A minibinder against a DUF5615 family PIN-like protein from Phenylobacterium sp.

Target sequence: MRFLVDESCSRAIADALAGAGHDLLVTSATMPGASDRELADLAVDQDRIVVSENFDFGELAVRDRVPIPGVILLQVASPRMAERVARLLAALDNLGDGTRDYLTIVEQSRIRRRRLR

Starting binder, 68 residues: MRRYAHLSREELKEELRRRLGREFDELLDEVLESRAYRRYIRRMMEEQGPEAAAAIVRANMEQIRAQR

In silico complex, binder last:
């Protein structure tokens, strides 16, 4: 799948997605100083699902109706990065392309989903 | 002063290409397909100068190359 991974995500999240064979734009080093709106607009242009811990992307997709292909918000409360990675990979294993057109909130014990369009 | 805000895609490419060299021509075309990315890079040229913007583009292209 094609993702945009913003600066709120740890390197471990980006590494895990890349290791799973996904096409990533990791923006922390490659788009310094980009606003969340600029990143959302790029995600639209490049057909990338946003992966972020920042709720602003949910607001951009829902409130502002920016046509982001999908938004995955990582809200796993665990202090262990391996558990955060495992939760994300499990969510993608279960949902796959089902994350397209959704706001998907990945929490420690549940996944919440809201249709964007 | 808006020295770079109005650059066409081709003018933007030439500004970047002069600083990046020809080895990146295909990747440069690829990243510049995005209107949103062109807007972001023009803004970085205005705010931080074309040398800094070129370094940002190089980092993006190197990330793409590393995944292939």
């Amino acid at each position: 799948m094609r993702f945009l991974v913003d600066e709120s995500c740890s390197r471990a999240i980006a590494d895990a997605l890349a290791g799973a064979g996904h096409d990533l734009l990791v923006t922390s080093a490659t788009m310094p100083g980009a606003s969340d709106r600029e990143l959302a607009d790029l995600a639209v242009d490049q057909d990338r699902i946003v992966v972020s811990e920042n709720f602003d992307f949910g607001e951009l997709a829902v409130r502002d109706r920016v046509p982001i292909p999908g938004v995955i918000l990582l809200q796993v409360a665990s202090p262990r990065m391996a558990e955060r990675v495992a939760r994300l990979l499990a969510a993608l294993d279960n949902l796959g392309d089902g994350t397209r057109d959704y706001l998907t909130i990945v929490e420690q014990s549940r996944i919440r989903r809201r249709r964007l369009r | 002063m808006r020295r770079y805000a109005h650059l066409s895609r081709e003018e933007l490419k030439e500004e970047l290409r002069r600083r990046l060299g020809r080895e990146f021509d295909e990747l440069l075309d690829e990243v510049l397909e995005s209107r949103a990315y062109r807007r972001y890079i023009r803004r970085m040229m205005e705010e931080q100068g074309p040398e800094a913007a070129a370094a940002i583009v190089r980092a993006n292209m190197e990330q793409i190359r590393a995944q292939r």

The target's site comprised a strand (Leu24 to Val26), a loop (Ala29 to Ser35) and a helical face (Glu38, Asp41, Leu42 and Asp45). Binder helix 3 and the loop before it met the helical face and the target's loop, while helix 4 ran from that loop to the strand. All structures and binding effects here were computed, not measured.

The first mutant of the starting design, which served as the baseline, combined Tyr40Ala, Ala55Glu and Ile56Leu. The model suggested that it greatly hindered recognition of the target. In the baseline, Tyr40 of helix 3 lay against target Met31 and Ala34 and hydrogen-bonded to the Pro32 backbone. Ile56 of helix 4 also touched Pro32, while Ala55 had no lasting contact. The mutant found no reliable pose. Alanine lacks both the ring and the hydroxyl, making it a plausible cause, though not an isolated one.

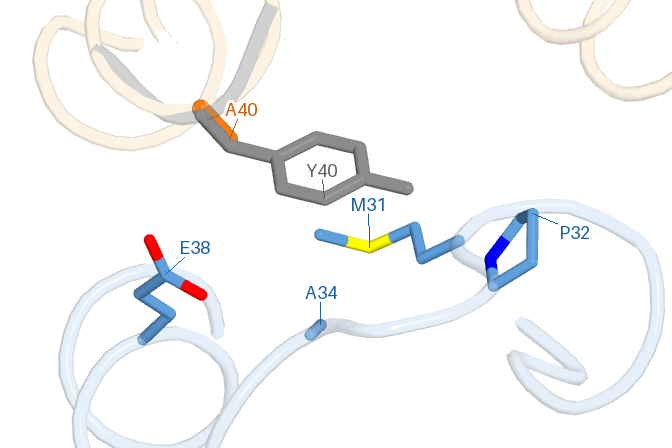
Tyr40Ala laid onto the baseline pose near target Met31, Pro32, Ala34 and Glu38, with the old side chain gray, the new one orange and the target blue. The close-ups each come from a single predicted structure, whose polar contacts are dashed; the text goes by what most predictions agree on, which may be fewer bonds.

With Arg43Phe and Gln67Asn, predicted affinity sank far below the baseline, and no dependable placement emerged. Binder Arg43 had formed a salt bridge with target Glu38 and a hydrogen bond to the Gly33 backbone, and a phenyl ring can supply neither. Gln67, at the end of helix 4, had touched target Leu24 and bonded to its backbone, which the shorter asparagine might not reach.

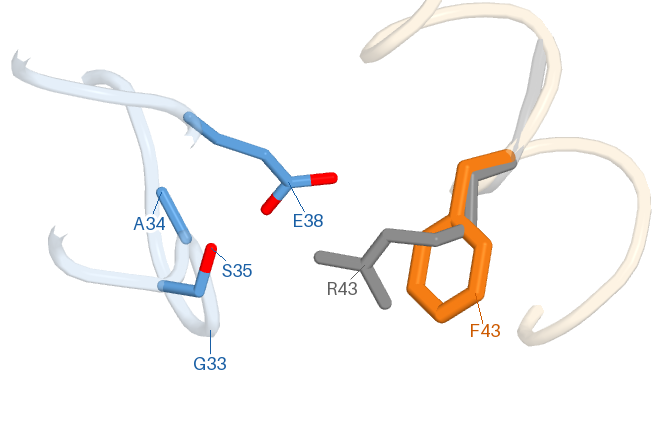
Arg43Phe laid onto the baseline pose beside target Gly33, Ala34, Ser35 and Glu38.

The computed affinity conferred by Arg43Glu and Gln67Lys trailed the baseline by a wide margin. The binder docked differently, with Glu43 paired to target Arg112 and Lys67 touching Ser10 and bonding to the Ser8 backbone. In the original pose, Glu43 would have faced the like charge of target Glu38, which may have helped dislodge it.

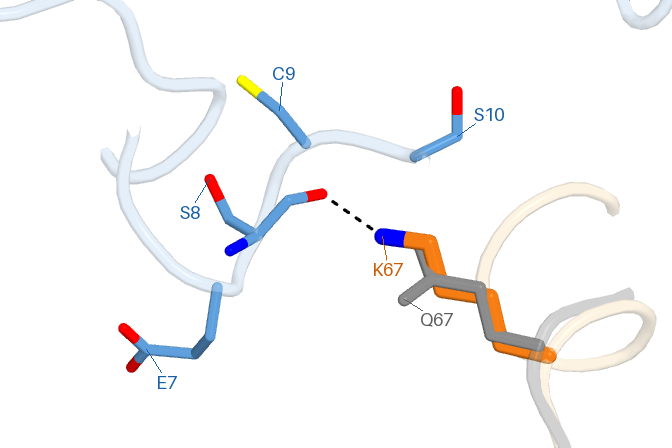
Gln67Lys near target Glu7, Ser8, Cys9 and Ser10, with the old binder laid onto the new pose.

Swapped into the baseline, Ser34Ala, Arg35Lys and Tyr40Phe severely impaired modelled binding. Binder Ser34 and Arg35 had both hydrogen-bonded to target Asp45, the latter through a backbone bond. The pose changed: Ala34 met target Arg84, Lys35 bonded to Glu53 and Asn54, and Phe40 only grazed Ala77. Although conservative, the swaps removed two hydroxyls that probably helped locate the binder.

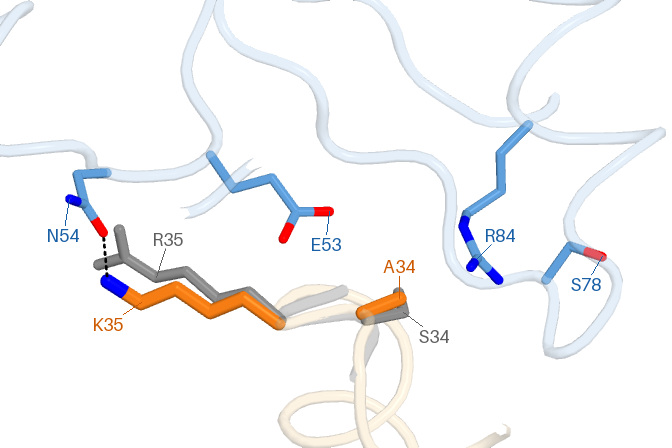
Ser34Ala and Arg35Lys near target Glu53, Asn54, Ser78 and Arg84, with the old binder laid onto the new pose.

For Tyr40Ala, Ile56Leu and Ile64Lys, the model indicated much poorer recognition and could not settle on a pose. Binder Ile64 had made no consistent contact. The other two swaps were shared with the first mutant, pointing again to disturbed packing around target Pro32 without separating their effects.

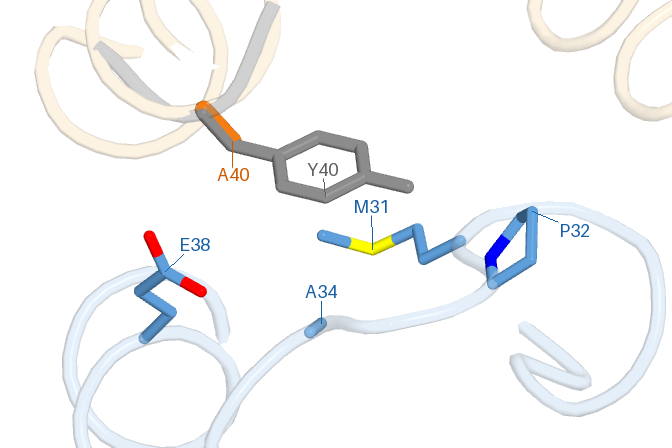
Tyr40Ala overlaid on the baseline pose with target Met31, Pro32, Ala34 and Glu38.

The predicted affinity of the Ala36Leu, Tyr40Trp and Arg43Ser mutant fell well beneath the baseline, and its placement was uncertain. Binder Ala36 had nestled against target Asp41 and Leu42, with a backbone bond to Asp45, so leucine may have been too large. Tryptophan offered a bigger ring without tyrosine's hydroxyl, and serine could not replace the salt bridge to Glu38.

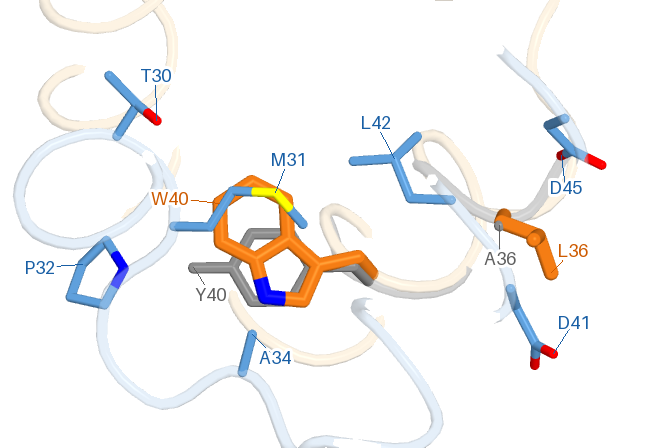
Tyr40Trp and Ala36Leu laid onto the baseline pose among target Met31, Pro32, Ala34, Asp41, Leu42 and Asp45.

Tyr40His, Met44Leu and Gln63Lys conferred a computed affinity far short of the baseline, with no trustworthy pose. Histidine probably could not span tyrosine's contacts on the target loop. Binder Met44 had only brushed Pro32, but Gln63 had rested on target Val26 and Thr30 and bonded to the Val26 backbone. Lysine replaced its neutral amide with a charge that cannot accept a hydrogen bond.

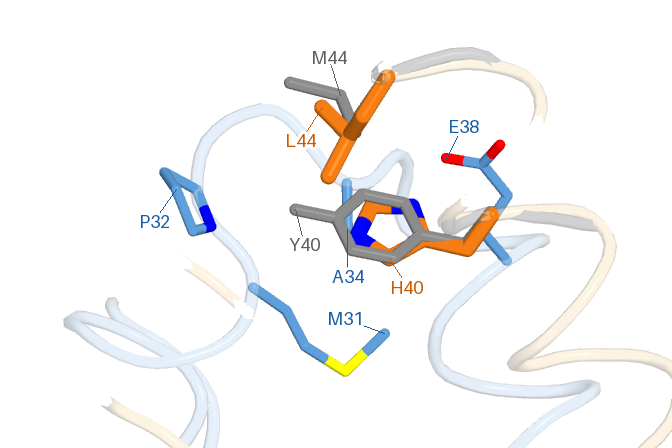
Tyr40His and Met44Leu laid onto the baseline pose near target Met31, Pro32, Ala34 and Glu38.

Introduced together, Tyr40Ala and Gln67Asn sharply weakened predicted binding and left the pose unresolved. Here Ile56 was intact, which strengthened the suspicion that losing tyrosine's hold on target Met31, Pro32 and Ala34 was costly, although the shortened side chain near Leu24 could have contributed.

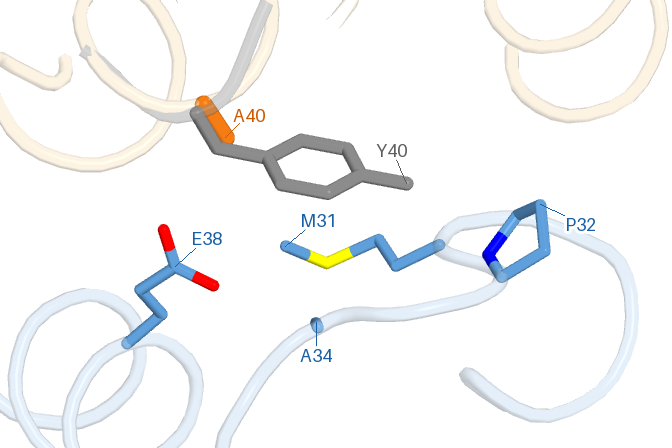
Tyr40Ala on the baseline pose, shown with target Met31, Pro32, Ala34 and Glu38.

The model suggested that Arg35Tyr and Ala36Arg hampered recognition badly, and it produced no convincing complex. Both binder positions had made backbone bonds to target Asp45 from the start of helix 3. Arginine might seem suited to this acidic face, but it probably lacked room where alanine had fitted against Asp41 and Leu42.

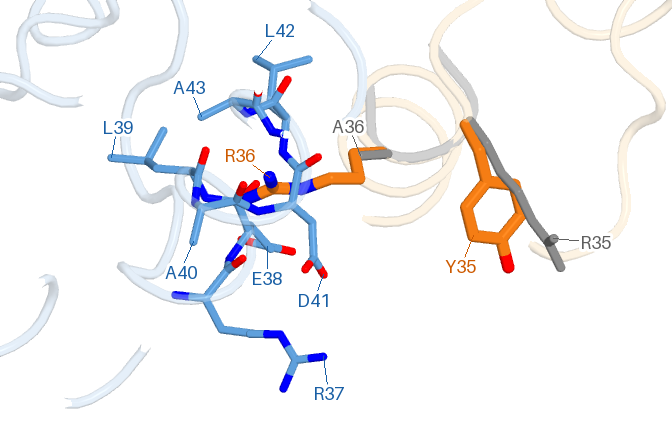
Ala36Arg and Arg35Tyr laid onto the baseline pose beside target residues Arg37 to Val44.

With Ser34Thr and Tyr40His, expected affinity dropped far below the baseline, and docking was again unreliable. Threonine kept a hydroxyl for target Asp45 but added a methyl group that may have crowded it. Histidine once more shortened the side chain reaching toward the Pro32 backbone.

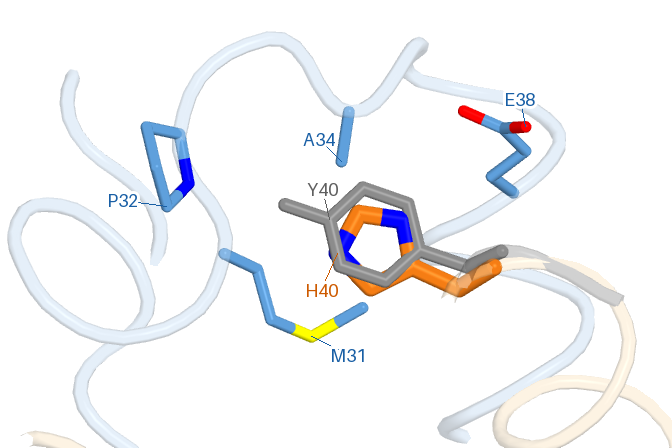
Tyr40His laid onto the baseline pose near target Met31, Pro32, Ala34 and Glu38.

The modelled affinity conferred by Arg35Leu and Asn60His lagged far behind the baseline, without a well-defined pose. Leucine could in principle have kept the backbone bond to target Asp45, and binder Asn60 had simply leaned on Thr30. These contacts did not explain so large a loss.

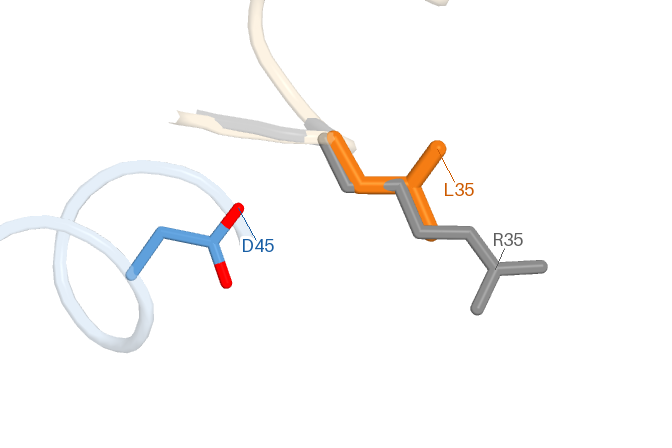
Arg35Leu laid onto the baseline pose next to target Asp45.

Placed in the baseline, Arg35Tyr and Gln63Asn greatly reduced predicted binding, and no pose was credible. Asparagine kept the amide but was one carbon shorter, perhaps too short to reach the target's Val26 backbone. Tyr35, beside Asp45, had appeared in another unfavorable mutant and could equally have been responsible.

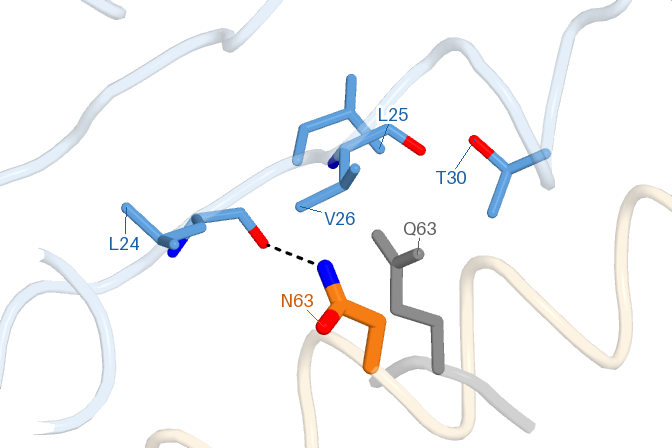
Gln63Asn with target Leu24, Leu25, Val26 and Thr30.

According to the model, Ala36Lys, Arg39Glu and Ile56Val strongly hindered recognition, leaving the binder without a secure placement. Binder Arg39 had formed a salt bridge with target Asp41, and glutamate would turn that attraction into repulsion. Lysine put another long side chain in alanine's tight spot, while valine trimmed the group touching Pro32.

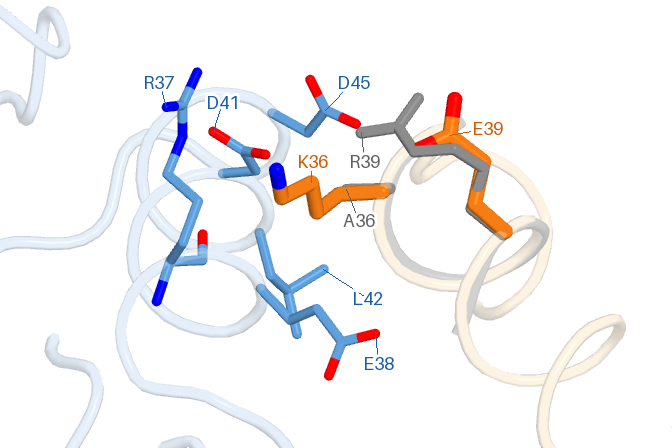
Ala36Lys and Arg39Glu laid onto the baseline pose near target Arg37, Glu38, Asp41, Leu42 and Asp45.

The predicted affinity of the Arg35Glu, Ala59Arg and Gln67Asn mutant rose above the baseline, and all three swaps were carried forward. Glu35 kept the backbone bond to target Asp45 despite its reversed charge. Ala59 had hardly reached target Ala29 and Thr30, whereas Arg59 hydrogen-bonded to the Ala29 backbone, a plausible but unisolated source of the gain. Asn67 lost the bond to Leu24 and only skimmed it. That bond was therefore dispensable here, shifting suspicion in the earlier Gln67Asn mutants toward Arg43Phe and Tyr40Ala.

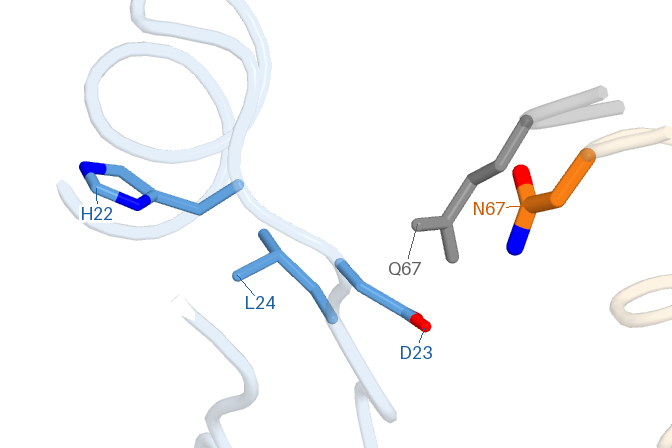
Gln67Asn beside target His22, Asp23 and Leu24.

The computed affinity conferred by Asn60Leu and Met61Ile exceeded that of the new baseline, and both swaps were kept. Leu60 rested on target Thr30 as asparagine had, and a nonpolar side chain may have suited the threonine's methyl group better. Binder position 61 had no persistent target contact before or after, so any contribution from it was probably indirect.

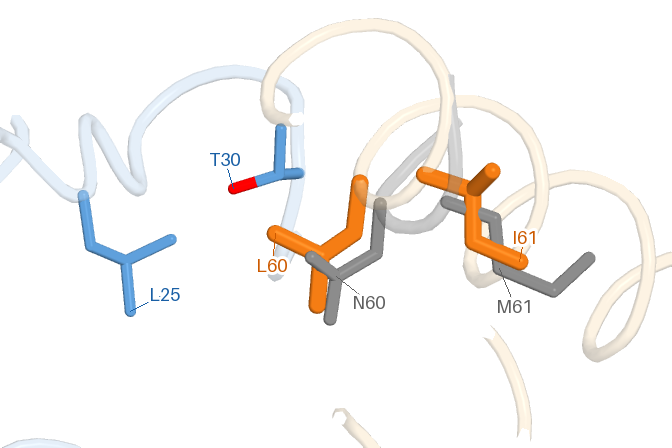
Asn60Leu and Met61Ile with target Leu25 and Thr30.

Swapped into that baseline, Lys13Arg, Ile56Val and Leu60Phe impaired predicted binding and were not kept. Position 13, in binder helix 1, stayed out of the interface, and Val56 still touched target Pro32. Phe60 reached Leu25, Met31 and Leu42 as well as Thr30, so broader contact did not mean a better design. The ring may have crowded the interface, or valine may have covered Pro32 less well.

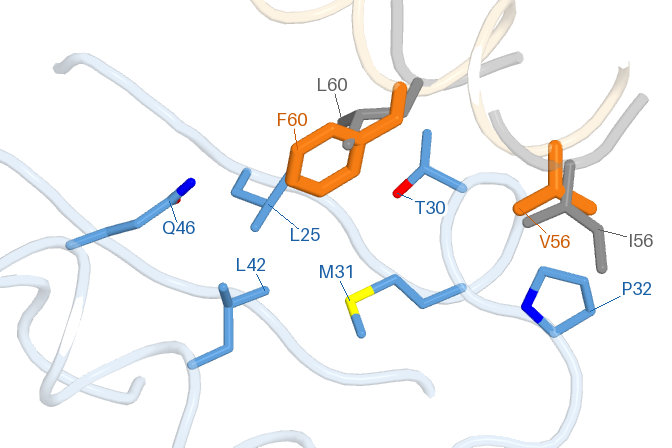
Leu60Phe and Ile56Val among target Leu25, Thr30, Met31, Pro32, Leu42 and Gln46.

The best design carried Arg35Glu, Ala59Arg, Asn60Leu, Met61Ile and Gln67Asn. It had a confidently modelled interface and was predicted to bind far better than the start.

Final sequence: MRRYAHLSREELKEELRRRLGREFDELLDEVLESEAYRRYIRRMMEEQGPEAAAAIVRRLIEQIRANR

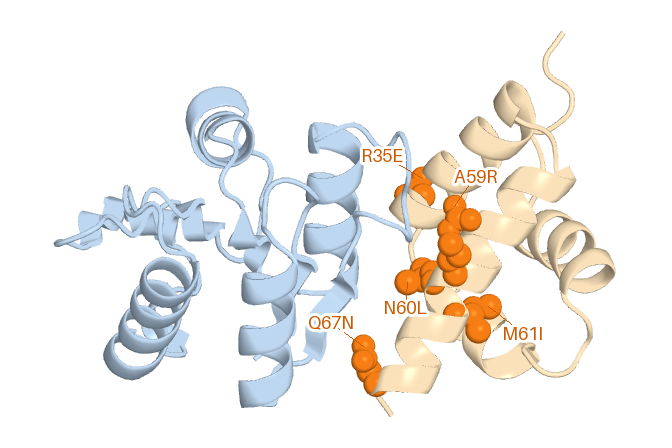
The final complex, with the target pale blue, the binder pale orange and side chains that differ from the start as orange spheres.

For this target, the predictions favored a binder that met the acidic helix with a serine hydroxyl at position 34 and backbone bonds at 35 and 36, all to Asp45, plus arginines at 39 and 43 for Asp41 and Glu38. They favored a small alanine at 36, Tyr37 against target Met31 and Leu42, and Tyr40 and Ile56 around the Pro32 loop. Along helix 4, they favored Arg59 for the Ala29 backbone, a medium-sized nonpolar leucine at 60 for Thr30, and a full-length glutamine at 63 for Val26. Glutamate was tolerated at 35 and asparagine at 67. Since swaps always came in groups, the cautions remained inferences: avoid replacing Tyr40, enlarging Ala36, removing the positive charge at 39 or 43, altering Ser34 or Gln63, or putting a bulky ring at 60.